Side-chain changes in a minibinder against a TetR/AcrR family regulator

The target is a TetR/AcrR family transcriptional regulator from Burkholderiaceae.

Target sequence: MRMASQKSTGTLSAGSGQAKSPQRARGHARVAALLAAASSEFAEKGYDGATMTAIAARAGSSIGSLYQFFPTKDQIAGALIESYLDMLTETFRKLREAAPTLDLSLLASRLTRTFLKFRTIHPAFGVLVETYSYALPGTVGIRETLRGEIESVLAAVAPHLAPAEIGVRAAVIQQLMKAAVAINGDTSLAGRKAAIDELEGLMQHYLHDAIRVAR

Starting binder sequence: MTKEEVKEILRELFEQFKKQGMSAEQISFFLQYALRRYAKDASEDFREDSEEFIEELIEELESE

Folding the sequences together gives this model.
């Protein structure tokens, strides 16, 4: 493999990346409008049912303009996923910063409900990330990325744990968080709220055990 | 661009999203998306002022 990957020394932030061009600013606004329209179409119709024509229409854009920004449905879905992951990463960053001073029951509740709350607010996220059969851009490495965020939260409250143990526990925590989503989506279960409360209790006990290990 | 020009763009997006019936949380998400890319290298003051304006827009929506 070449050593040419060290060419980053020339990539200065130009310092003028603020919207100094009205056309650039309106381009960013148009992209935001297209992503918003796509999120609604994916949420309402699923990935297969959403069409570029319907997305453009909802955005108030010509289909030609849409294609100039996003040549395919896969590409607009990938950009949307990337935007959701940026927000989730920010959510975990805030949780990591607060975690050392939070009551343990509150930390457990926030962790348990992070994915559930996010999917409730942004239903297109669930539609897109659970559609592995489409091989969408931006879905590669999602599980590992989000597990890394969980590892960071755990490390903030249990810094004495070795990295390997943090990794194992974060993987378990990730599955508990996904279980909350699954339980909430089980329309055949009458006691969904109670089941999620039980899951919070399990999360709390698990976090408590991790914090106390080898102290 | 000036703070007023940025606020005009944010207002236009807000009205479009509101017309589409998006929730307050979704509107906030996409306005913040636009702001982060639009004002990527902006000063802290500029960014904070724009974020405060987004909060004002969301409050306006929720008061309806």
């Amino acid at each position: 493999m070449r050593m040419a990957s060290q060419k980053s020394t020339g990539t200065l932030s130009a310092g003028s990346g603020q919207a100094k061009s009205p056309q650039r600013a309106r381009g960013h606004a148009r992209v935001a409008a297209l992503l918003a329209a796509a999120s609604s179409e994916f949420a309402e119709k699923g990935y297969d049912g959403a069409t570029m024509t319907a997305i453009a229409a909802r955005a108030g854009s010509s289909i030609g303009s849409l294609y100039q920004f996003f040549p395919t449905k896969d590409q607009i879905a990938g950009a949307l996923i990337e935007s959701y992951l940026d927000m989730l990463t920010e959510t975990f960053r805030k949780l990591r910063e607060a975690a050392p001073t939070l009551d343990l029951s509150l930390l457990a509740s926030r962790l348990t409900r992070t994915f559930l709350k996010f999917r409730t607010i942004h239903p297109a996220f669930g539609v897109l990330v659970e559609t592995y059969s489409y091989a969408l851009p931006g879905t590669v490495g999602i599980r590992e990325t989000l597990r890394g965020e969980i590892e960071s939260v755990l490390a903030a409250v249990a810094p004495h744990l070795a990295p390997a143990e943090i990794g194992v526990r974060a993987a378990v925590i990730q599955q508990l968080m996904k279980a909350a989503v699954a339980i909430n989506g089980d329309t055949s279960l009458a006691g969904r709220k109670a089941a999620i409360d039980e899951l919070e209790g399990l999360m709390q006990h698990y976090l408590h055990d991790a914090i106390r290990v080898a102290r | 661009m000036t703070k007023e020009e940025v606020k005009e763009i944010l207002r236009e997006l807000f009205e479009q999203f509101k017309k589409q019936g998006m929730s307050a949380e979704q509107i906030s998400f996409f306005l913040q998306y636009a702001l982060r890319r639009y004002a990527k290298d902006a000063s802290e003051d500029f960014r904070e002022d724009s974020e405060e304006f987004i909060e004002e827009l969301i409050e306006e929506l929720e008061s309806e």

All structures and binding effects described here are computed estimates that would need to be confirmed by experiment.

Trial 1. Binder arginine 37 is changed to serine, and neither the variant nor the template (the best design so far, here the starting binder) is predicted to be the better binder. Both side chains lie against target His28 from the binder's second helix, suggesting that this contact needs neither length nor charge. The template is kept.

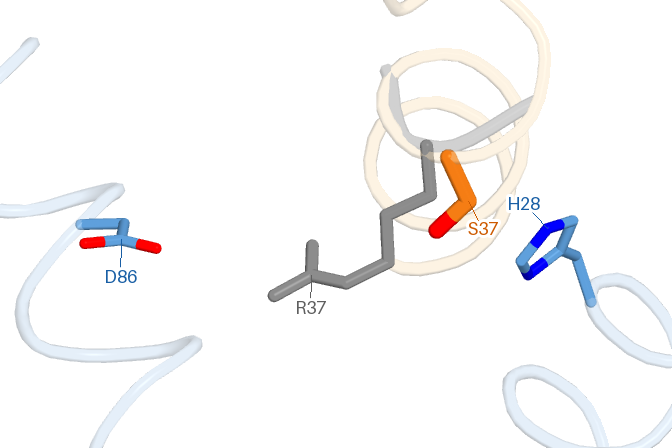
Arginine 37 to serine near target His28 and Asp86, with the old side chain in gray, the new one in orange and target residues in blue. Dashes in these pictures mark polar contacts in a single prediction; only those that persist from model to model count as bonds in the text.

Trial 2. Changing glutamine 16 to glutamate, phenylalanine 17 to tyrosine and tyrosine 38 to lysine is predicted to be highly unfavorable for binding. In the template, Gln16 hydrogen-bonds to the backbone of target Ala59, Phe17 rests on target Ala33 and Ala36, and Tyr38 covers target Ala25. The variant cannot be placed reliably on the target. Added charge and polarity may suit these alanines poorly, but no single change can be blamed. All are discarded.

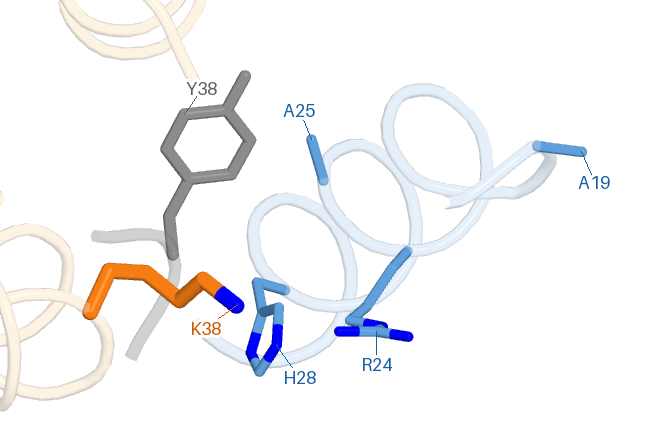
Tyrosine 38 to lysine, with target Ala19, Arg24, Ala25 and His28.

Trial 3. The predicted outcome of changing glutamine 20 to methionine is a gain in binding. At the end of the first helix, Gln20 hydrogen-bonds to the backbone of target Arg58, whereas Met20 packs against that residue and target Ala37. Binder Met1 also picks up target Lys20. A flexible nonpolar chain probably gains more by covering this surface than the amide does from a bond that competes with water. Met20 enters the template.

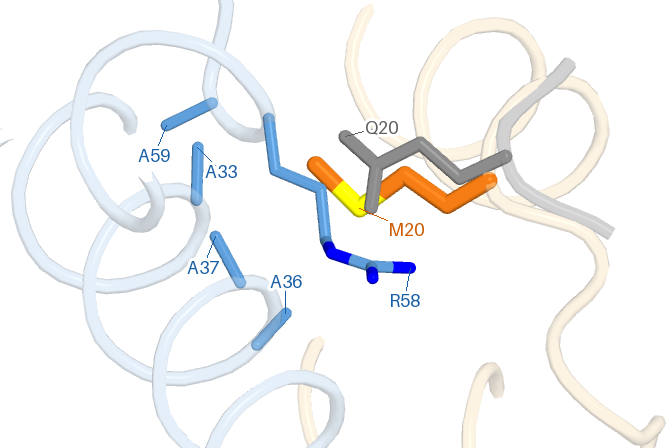
Glutamine 20 to methionine, with target Ala33, Ala36, Ala37, Arg58 and Ala59.

Trial 4. With serine 50 changed to asparagine, predicted binding is preserved. This position in the binder's third helix makes no lasting contact with the target in either form, consistent with the lack of effect. Ser50 stays.

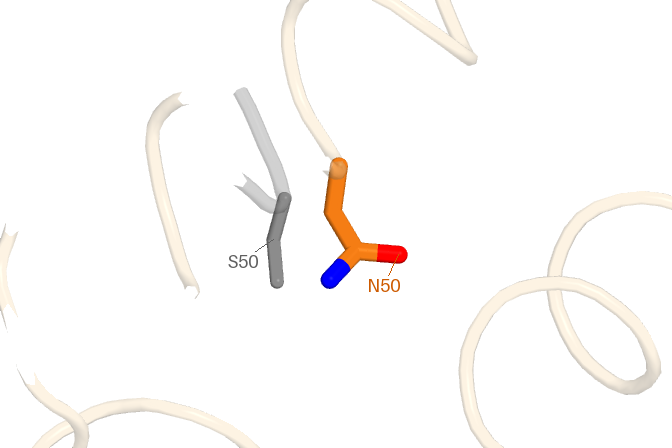
Serine 50 to asparagine, with no target residue near enough to draw.

Trial 5. Relative to the template, changing glutamate 25 to proline keeps predicted affinity at baseline. Both residues touch target Ile121, whose hydrocarbon side chain has no use for a charge. Proline is probably tolerated because it sits near the start of the second helix, where its missing backbone NH costs little. The template is unchanged.

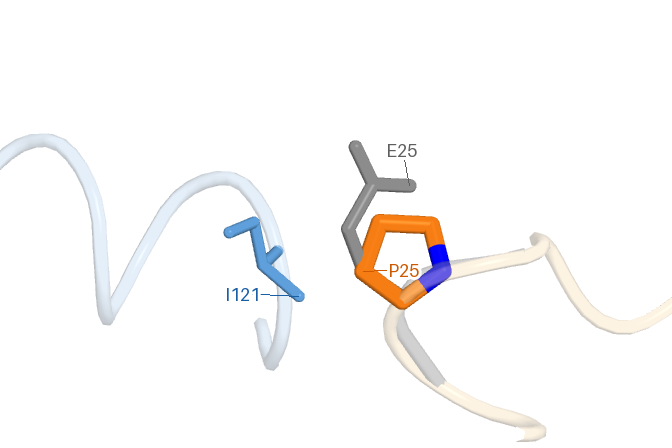
Glutamate 25 to proline beside target Ile121.

Trial 6. Phenylalanine 17 is changed to leucine, and of the two designs, the predicted better binder is the variant. Phe17 lies on target Ala33 and Ala36, while Leu17 only grazes Ala36. However, binder Leu13 now reaches target Ala32 and Ala33, and binder Met20 also reaches Ala33. The smaller side chain may let its neighbors settle onto this flat, alanine-rich helix, outweighing the lost contacts of binder Gln16 with target Ala59 and binder Phe30 with target Ser39. Leu17 is carried forward.

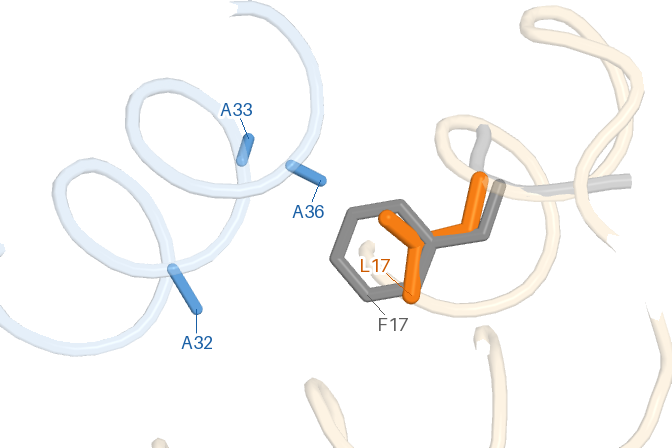
Phenylalanine 17 to leucine, with target Ala32, Ala33 and Ala36.

Trial 7. Changing arginine 37 to serine in the updated template is predicted to be neutral for binding. Here Arg37 forms a salt bridge with target Asp86 as well as touching target His28. Serine keeps only the His28 contact, and binder Met1 lets go of target Ala19. These interactions therefore appear to contribute little. Arg37 remains.

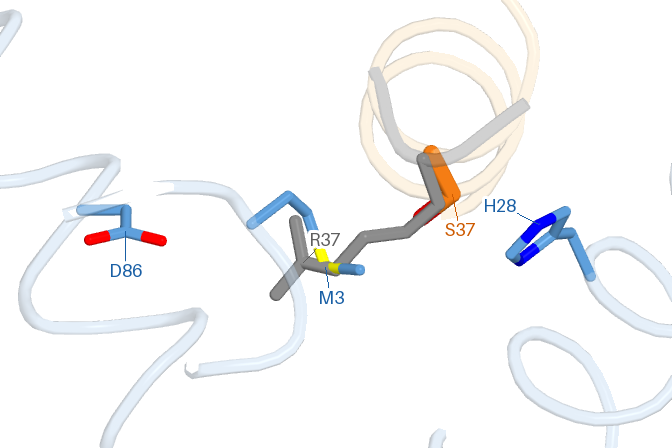
Arginine 37 to serine, with target Met3, His28 and Asp86.

Trial 8. The computed outcome of changing valine 6 to tyrosine, methionine 22 to histidine and alanine 42 to lysine is a gain in binding. Tyr6 reaches target Ala25, whereas valine has no stable partner. In the loop after the first helix, His22 retains methionine's packing on target Ala36 and adds hydrogen bonds to that residue's backbone and to target Ser40. Lys42 replaces an alanine that brushes target Gln18 and lies near target Arg24, a potentially repulsive pairing. The binder also shifts: its Tyr38 hydrogen-bonds to target Ser21 and Arg24, while its Met1 leaves target Ala19 and Ser21. The new packing and hydrogen bonds plausibly explain the gain, but the contributions cannot be separated. All three changes join the template.

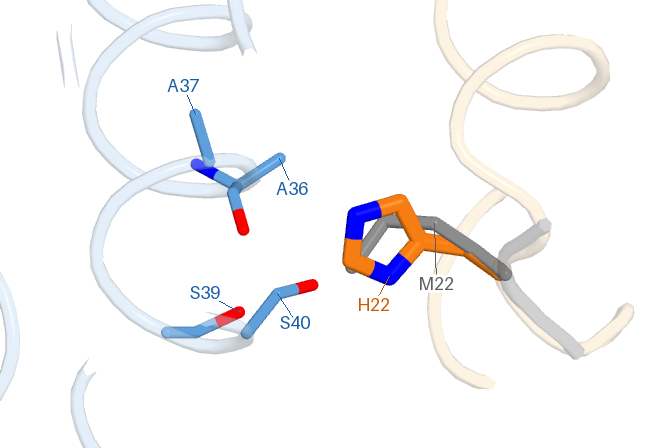
Methionine 22 to histidine, with target Ala36, Ala37, Ser39 and Ser40.

Trial 9. With phenylalanine 29 changed to isoleucine, predicted binding is diminished. From the second helix, Phe29 spans target Ser83, Tyr84, Met87 and His122. Isoleucine loses Ser83 while keeping the others, suggesting that a short, branched chain fills this site less well than a broad aromatic ring. Phe29 is retained.

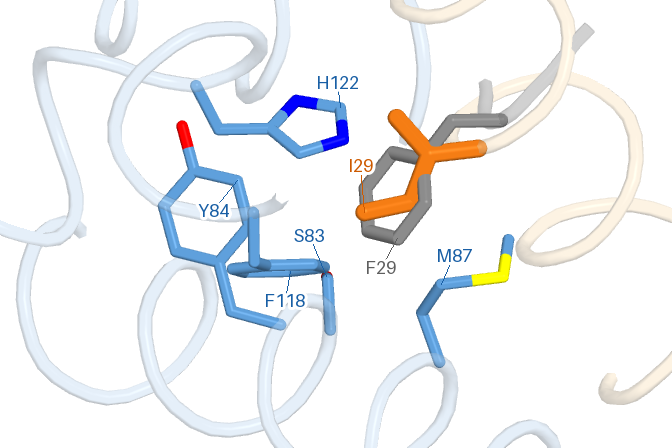
Phenylalanine 29 to isoleucine, with target Ser83, Tyr84, Met87, Phe118 and His122.

Trial 10. Against the template, changing arginine 37 to tyrosine leaves predicted affinity essentially level. Tyrosine touches target His28 as arginine does, and neighboring binder Arg36 forms a salt bridge with target Asp86. Position 37 thus seems to accept small, charged and aromatic residues alike. The change is not adopted.

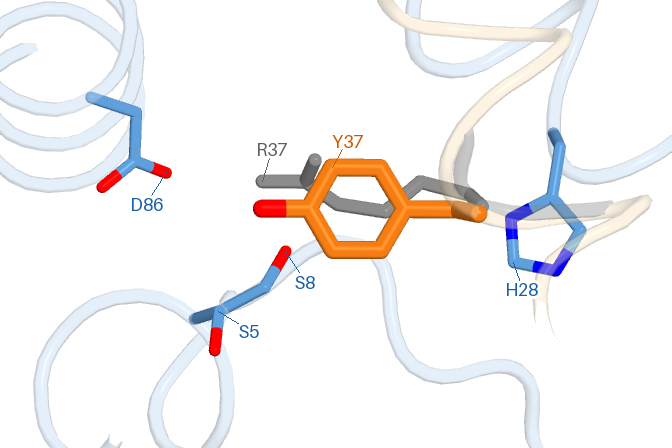
Arginine 37 to tyrosine, with target Ser5, Ser8, His28 and Asp86.

Trial 11. Phenylalanine 30 is changed to tyrosine, and neither design emerges as the better binder in the predictions. In the second helix, Phe30 contacts target Leu35, Ala36 and Leu80. Tyrosine keeps Leu35 and Ala36 but trades Leu80 for a hydrogen bond to target Ser39. The polar gain and nonpolar loss may roughly cancel. Phe30 stays.

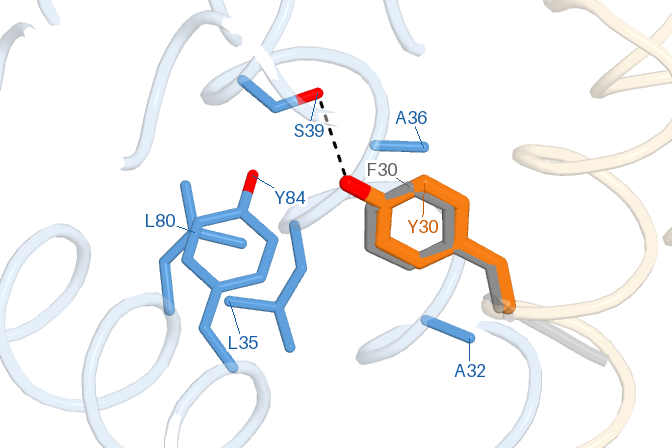
Phenylalanine 30 to tyrosine, with target Leu35, Ala36, Ser39 and Leu80.

Trial 12. Changing leucine 13 to isoleucine, phenylalanine 29 to leucine and arginine 37 to glutamine is predicted to be unfavorable for binding. Ile13 keeps target Ala29 but loses Ala32 and Ala33. Leu29 keeps target Met87 and His122 but loses Ser83 and Tyr84, and Gln37 still touches target His28. Binder Tyr33 also withdraws from target Val31 and Ala32. Thinner packing probably outweighs new contacts elsewhere, such as binder Gln26 on target His122. Trial 9 points to position 29 as a contributor, although its share is not isolated here. The template stands.

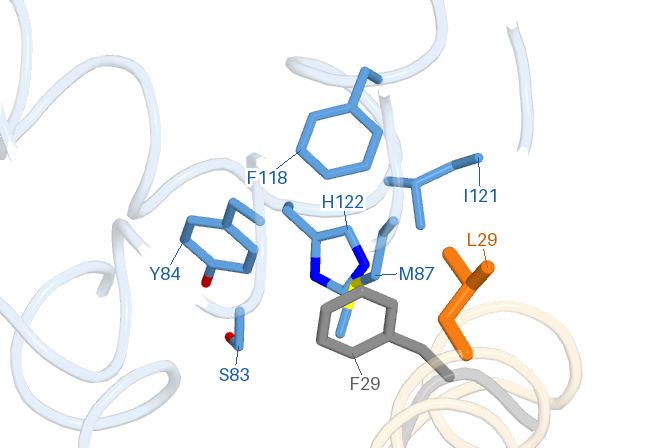
Phenylalanine 29 to leucine, with target Ser83, Tyr84, Met87 and His122.

Trial 13. The predicted outcome of changing leucine 13 to aspartate, phenylalanine 29 to proline and phenylalanine 30 to threonine is a large loss of binding. Asp13 forms a salt bridge with target Arg30 but leaves Ala29 and Ala33. Pro29 retains only target Met87, and Thr30 touches target Ala32 in place of Leu35, Ala36 and Leu80. The binder shifts, taking its Tyr6 and Ile9 off target Ala25. The salt bridge apparently cannot replace so much hydrophobic contact, and a proline within the helix may also distort it. None of the changes is kept.

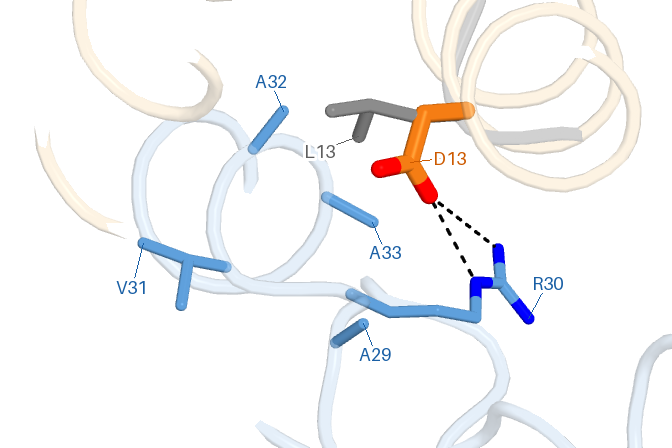
Leucine 13 to aspartate, with the old binder superposed on the new pose beside target Ala29, Arg30, Ala32 and Ala33.

Trial 14. With tyrosine 38 changed to glutamine, predicted binding is maintained. Glutamine, at the end of the second helix, still covers target Ala25 but gives up the hydrogen bonds to target Ser21 and Arg24. Meanwhile, binder Lys42 no longer sits near Arg24, and binder Met1 reaches Ala25. Either the bonds are worth little or these adjustments offset them. Tyr38 remains.

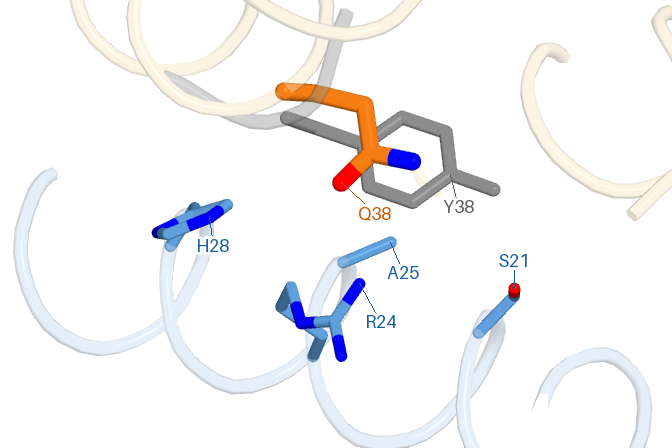
Tyrosine 38 to glutamine, with target Ser21, Arg24, Ala25 and His28.

Trial 15. Compared with the template, changing tyrosine 6 to asparagine, phenylalanine 30 to leucine and alanine 34 to proline lowers predicted affinity. Asn6 loses target Ala25, and Leu30 keeps target Ala36 but not Leu35 or Leu80. Pro34 presses on target His28 and Ala29, which alanine only skims, yet may strain the second helix. Binder Tyr38 and Asp41 also lose contacts with target Arg24. Reduced packing and helix strain are both plausible causes. The template is kept.

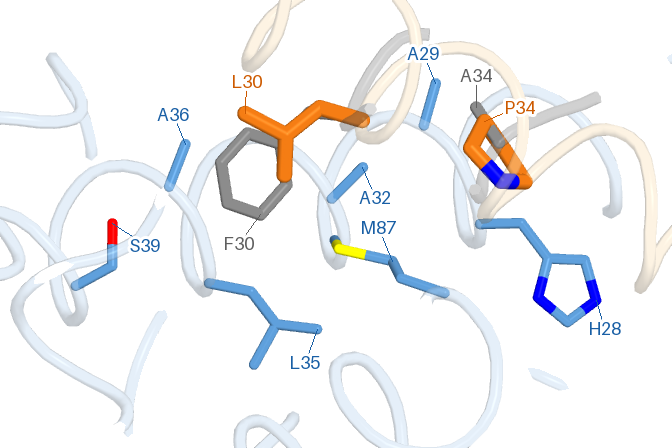
Phenylalanine 30 to leucine and alanine 34 to proline, with target His28, Ala29, Leu35 and Ala36.

The best design overall is that of trial 8, which carries Tyr6, Leu17, Met20, His22 and Lys42. It is predicted to bind far better than the starting binder, and its interface is modelled with confidence.

Final binder sequence: MTKEEYKEILRELFEQLKKMGHSAEQISFFLQYALRRYAKDKSEDFREDSEEFIEELIEELESE

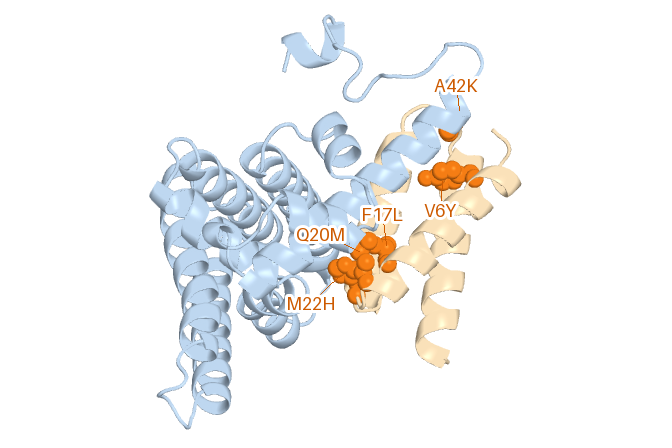
The final complex, with the target in pale blue, the binder in pale orange and side chains that differ from the start as orange spheres.

The predictions favor close nonpolar coverage of the target helix from Ala25 to Ala37, supplied by binder Tyr6, Ile9, Leu13, Leu17, Met20 and Tyr33. Leucine is preferred to phenylalanine at binder position 17, and methionine to glutamine at 20. Aromatic rings are favored at 29, against target Ser83, Tyr84, Met87 and His122, and probably at 30, against target Leu35 and Ala36, where tyrosine also serves.

Polar contacts border this core, with binder Glu12 meeting target Arg26, His22 meeting Ser40, and Gln16 and Gln26 meeting the target backbone, although their separate value is untested. Binder positions 25, 37 and 50 tolerate the substitutions tried, and 38 accepts glutamine. The predictions argue against replacing the ring at 29 with an aliphatic chain and, from combined changes only, against shrinking residue 30, adding charge over the target's alanines or placing proline in the middle of the second helix.